# Substitutions in a minibinder against a DinB family protein

The target is a DinB family protein from Candidatus Thorarchaeota.

Target sequence: MIGLVPSWFREKLIQAHENQRAHLHYVLKDLTNDELIKEVTNEEYSRSIAGLVMHIGTAETYWFHKANNSIGPPVIADTFDEVLSRINENTEKITKILKKCPEEQLRLIPPKDGGPSIAWAALRTSQHGIYHTGQIAKIRRMIGTSELPPDPENLWGKAVDSTLDVIRILIDER

Starting binder sequence: GITEDQLSELFSMQRQIFDELKDVDFMKVFLDILEAAGDDSPAMQEMKAYLRERIAELEAEEEEDQ

Every structure here is predicted, and every binding outcome is computed from such structures rather than measured.

## E20W

Problem: E20, in the binder's first helix, forms a salt bridge with target K138 and rests against W156. What happens when tryptophan replaces it?

Solution: Predicted affinity holds steady, and the starting design is kept. W20 lies against target G134, Q135, K138 and W156. The broad ring may make up in packing for the lost charge pair.

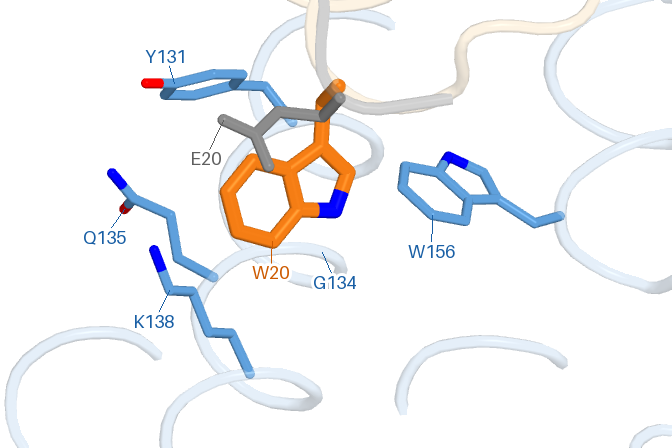
E20W, with the old side chain in gray, the new one in orange, and target residues including Q135, K138 and W156 in blue. Dashes in these pictures mark polar contacts in a single prediction; only those that persist from model to model count as bonds in the text.

## I17Y

Problem: Binder I17, in helix 1, sits against target Q127, I130 and Y131. How does a tyrosine fare here?

Solution: Computed binding goes down. The mutant has no reliable pose, so its contacts are unknown. A long ring with a polar tip may fit poorly in a space that suits compact, nonpolar isoleucine.

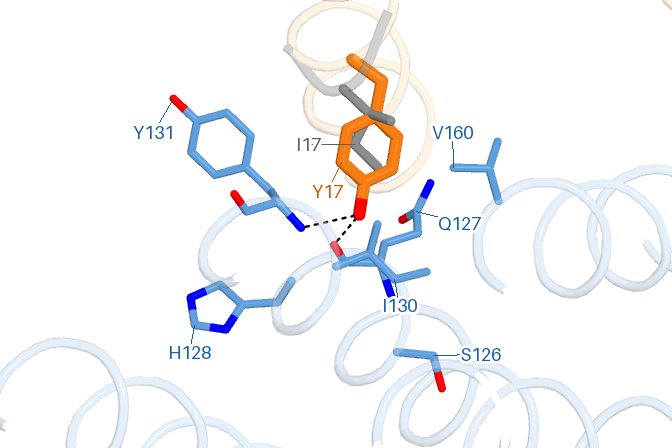
I17Y beside target Q127, I130, Y131 and V160.

## M13Y

Problem: One turn earlier, binder M13 touches target Q127, H128 and Y131. What does tyrosine do in its place?

Solution: Predicted affinity falls, and the binder cannot be placed with confidence. Flexible methionine can probably follow this surface in a way that a rigid ring cannot.

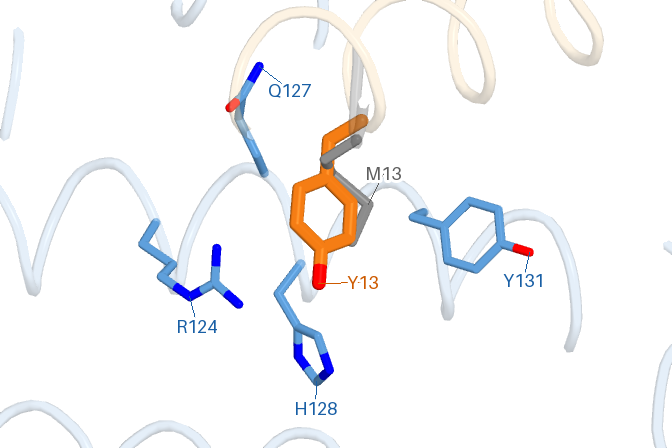
M13Y among target R124, Q127, H128 and Y131.

## Q6V/L7E

Problem: In helix 1, binder Q6 leans on target W120, and binder L7 on target R174. What follows when they become valine and glutamate?

Solution: Computed binding drops sharply. No dependable pose emerges, so nothing shows that E7 pairs with the arginine. Valine's weak preference for helices or the loss of leucine's nonpolar packing could be responsible, but the two substitutions cannot be judged separately.

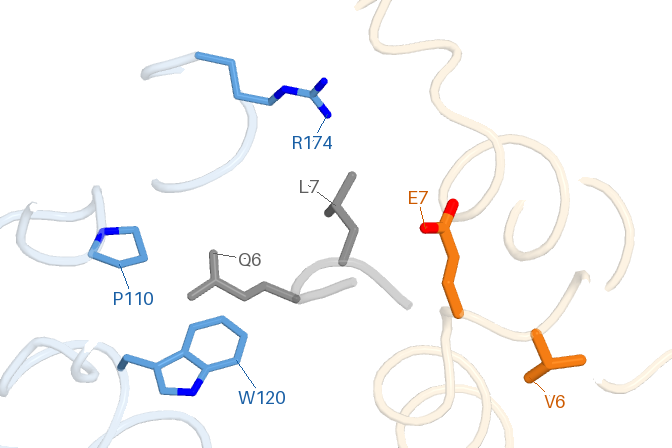
Q6V/L7E laid onto the earlier design's pose, with target P110, W120 and R174.

## M13Q

Problem: Glutamine is about as long as methionine. How does it compare at binder M13, against target Q127, H128 and Y131?

Solution: This mutant loses predicted affinity, and its placement is uncertain. Since tyrosine also does worse, the position seems to favor a side chain that is both flexible and nonpolar.

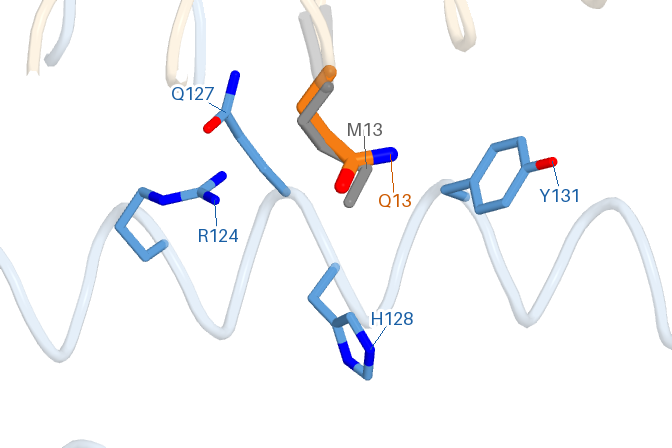
M13Q with target R124, Q127, H128 and Y131.

## L7F

Problem: Binder L7, which lies along target R174, becomes phenylalanine. What is the effect?

Solution: Computed binding declines, so the starting design remains the best so far. There is no trustworthy pose to explain why. Both residues are hydrophobic, which suggests that leucine's size or shape matters.

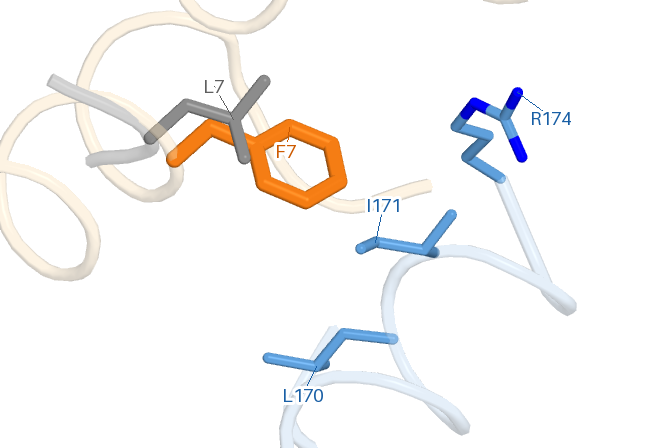
L7F near target L170, I171 and R174.

## F26L

Problem: F26, in the binder's second helix, meets target G157 and D161. What comes of exchanging it for leucine?

Solution: Predicted affinity rises greatly, and this mutant becomes the best design so far. L26 keeps both contacts and adds target V160, which binder F18 now touches too. The smaller, branched side chain probably lets the binder settle more snugly against this target helix.

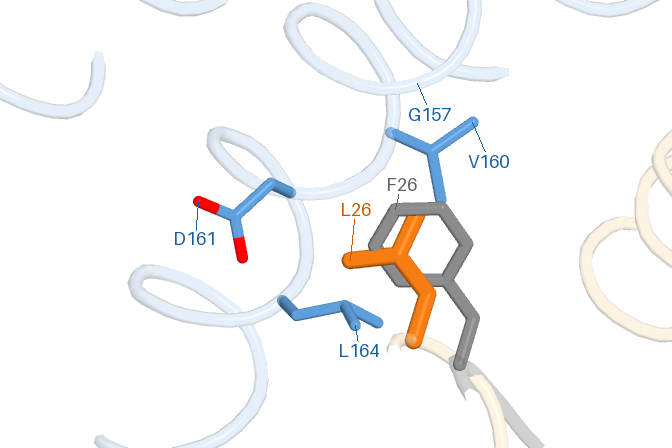
F26L against target G157, V160, D161 and L164.

## E4D/L10I

Problem: In helix 1, binder E4 has no consistent target contact, while L10 touches target L123 and makes a backbone hydrogen bond with Q127. How do aspartate at 4 and isoleucine at 10 affect the F26L design?

Solution: Computed binding goes up, and both substitutions are carried forward. D4 forms a salt bridge with target R174. I10 retains leucine's interactions and also reaches target W120 and I167. The charge pair, the fuller hydrophobic packing or both could account for the gain, as neither substitution is tested alone.

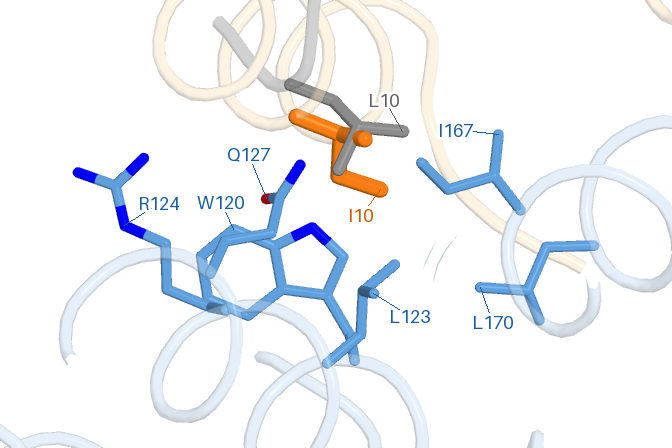
L10I among target W120, L123, Q127 and I167.

## F30W

Problem: Binder F30, in helix 2, covers target L164 and I167. How does tryptophan do on this hydrophobic patch?

Solution: Predicted affinity falls, so F30 stays. W30 touches the same residues, but binder F11 loses target I171 and binder L26 loses target G157. The larger ring may wedge neighboring parts of the interface apart.

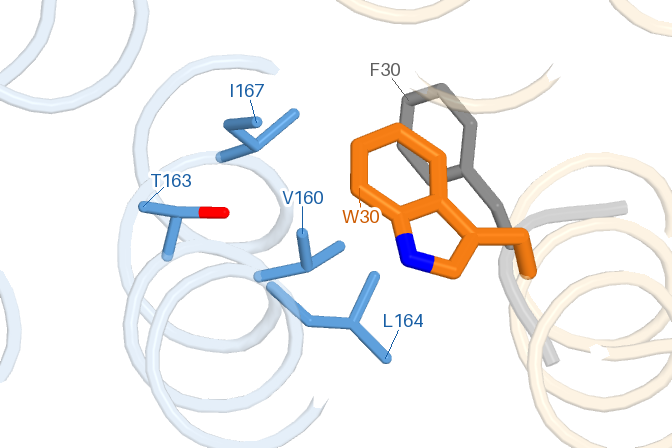
F30W beside target V160, T163, L164 and I167.

## G1M

Problem: G1, at the binder's N-terminus, only grazes target I109 and E173. Does methionine here change anything?

Solution: Computed binding stays about level, and G1 is retained. M1 reaches target R174, but a contact from a presumably mobile chain end may be worth little.

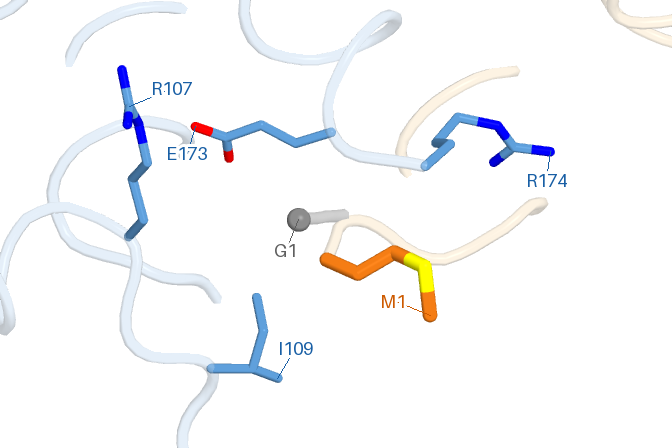
G1M near target R107, I109, E173 and R174.

## V29K

Problem: Binder V29, in helix 2, just brushes target L164. What happens with lysine in its place?

Solution: Predicted affinity rises, making this the best design so far. K29 forms salt bridges with target D161 and D165 and lies against L164, although binder I2 loses its contact with target L170. Lysine appears to suit this mixed surface, with its hydrocarbon stem on the leucine and its positive tip by the acids.

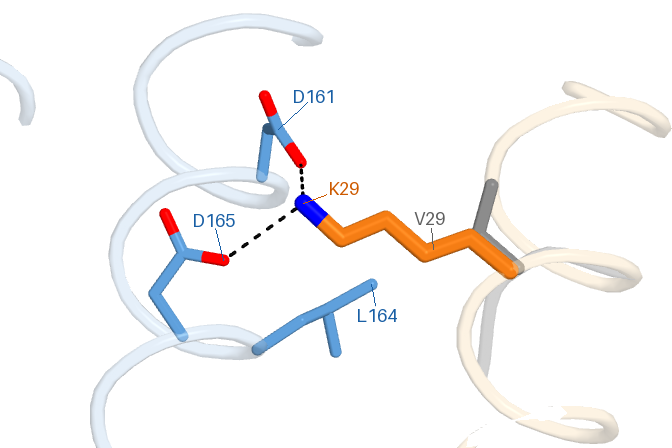
V29K with target D161, L164 and D165.

## L21V

Problem: L21, in the loop after the binder's first helix, contacts target W156 and V160. What does shortening it to valine do?

Solution: There is little change in computed binding, and L21 is kept. V21 still touches W156 but no longer V160, while binder I10 gains packing against target R124 and Q127. These shifts may offset each other, or the V160 contact may matter little.

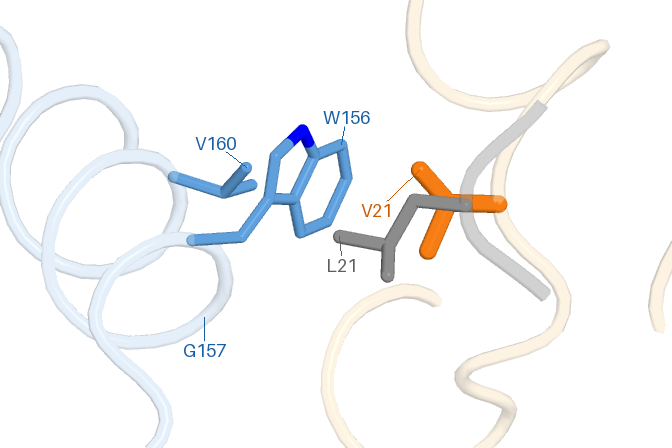
L21V beside target W156, G157 and V160.

## F30I

Problem: Binder F30, on target L164 and I167, now becomes isoleucine. How does this mutant compare?

Solution: Predicted affinity is essentially unchanged, so the substitution is not adopted. I30 holds both contacts, though binder I17 loses target Q127. Taken with F30W, this suggests that a hydrophobic side chain of moderate size is enough here, with or without a ring.

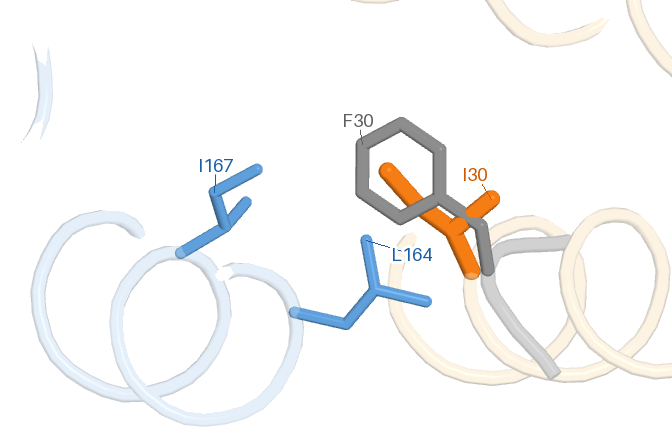
F30I against target L164 and I167.

## E53D

Problem: E53, in the binder's third helix, makes no lasting contact with the target. What results from changing it to aspartate?

Solution: Computed binding hardly moves, and E53 stays. D53 keeps the charge and is likewise away from the target, which probably explains the result. Binder I2 regains target L170 without evident benefit.

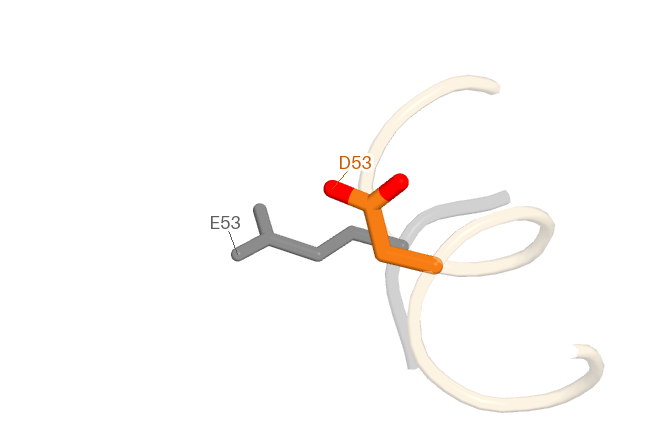
E53D, with no target residue close enough to be drawn.

## L21P

Problem: Proline restricts the backbone. What does it do in place of binder L21, the loop residue on target W156 and V160?

Solution: Predicted affinity stays about the same, and the mutant is set aside. The binder is modelled in a different pose, however, with P21 against target L170. The tie therefore says little about how proline would fit the original site.

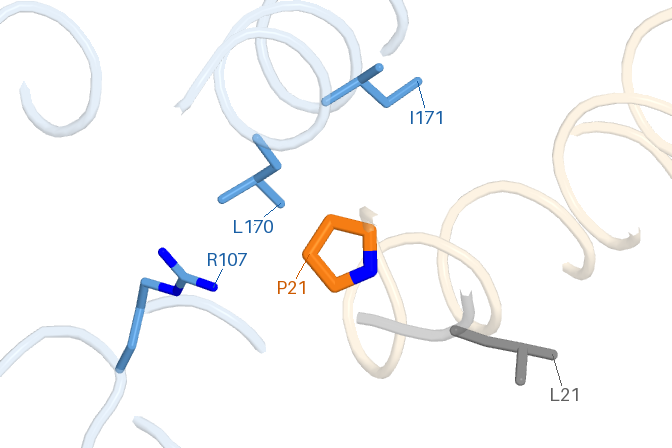
L21P, with the old binder laid onto the new pose, near target R107, L170 and I171.

## L21M

Problem: How does unbranched methionine compare with binder L21 against target W156 and V160?

Solution: Computed binding is level again, and leucine remains. Like valine, M21 touches W156 but not V160, so the contact with V160 looks dispensable at this position.

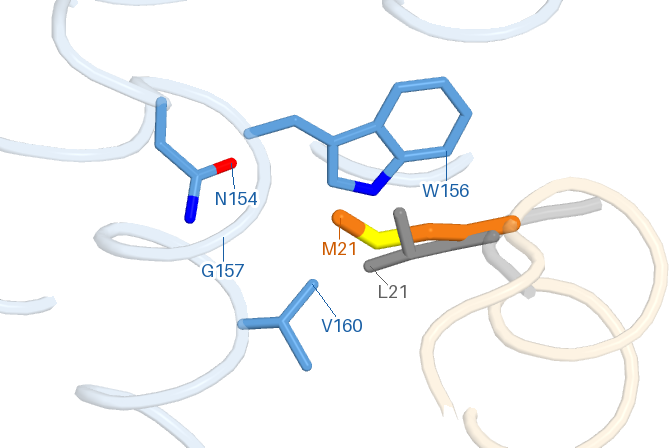
L21M with target N154, W156, G157 and V160.

## The design with E4D/L10I/F26L/V29K

The best design overall carries E4D/L10I/F26L/V29K. Its predicted affinity is far above that of the starting design, and its interface is modelled with confidence.

Final binder sequence: GITDDQLSEIFSMQRQIFDELKDVDLMKKFLDILEAAGDDSPAMQEMKAYLRERIAELEAEEEEDQ

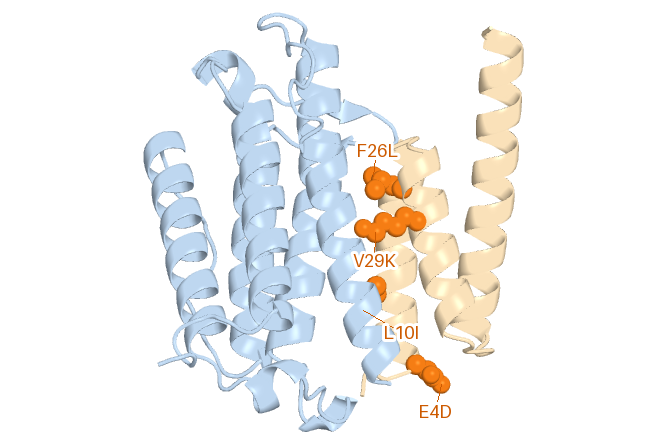
The whole final complex, with the target in pale blue, the binder in pale orange and the side chains that differ from the start as orange spheres.

## What this target wants from a binder

The predictions favor closely fitting nonpolar side chains on two binder helices. In helix 1, I10 meets target W120, L123 and I167, while binder M13 and I17 lie against target Q127 and Y131. Flexible methionine is preferred at 13, compact isoleucine at 17, and leucine at 7, beside target R174. In helix 2, leucine at 26 gives the largest computed gain, fitting against target G157, V160, D161 and L164. Phenylalanine or isoleucine at 30 covers target L164 and I167.

Around this core, the models favor complementary charges. Lysine at binder position 29 pairs with target D161 and D165. Aspartate at 4 pairs with target R174, though its contribution cannot be separated from that of L10I. Binder positions 1, 20, 21 and 53 tolerate the substitutions tried but gain nothing from them.

The predictions argue against aromatic rings at binder positions 7, 13, 17 and 26, tryptophan at 30, glutamine at 13 and the Q6V/L7E pair. Proline at 21 is also best avoided if the modelled pose is to be preserved.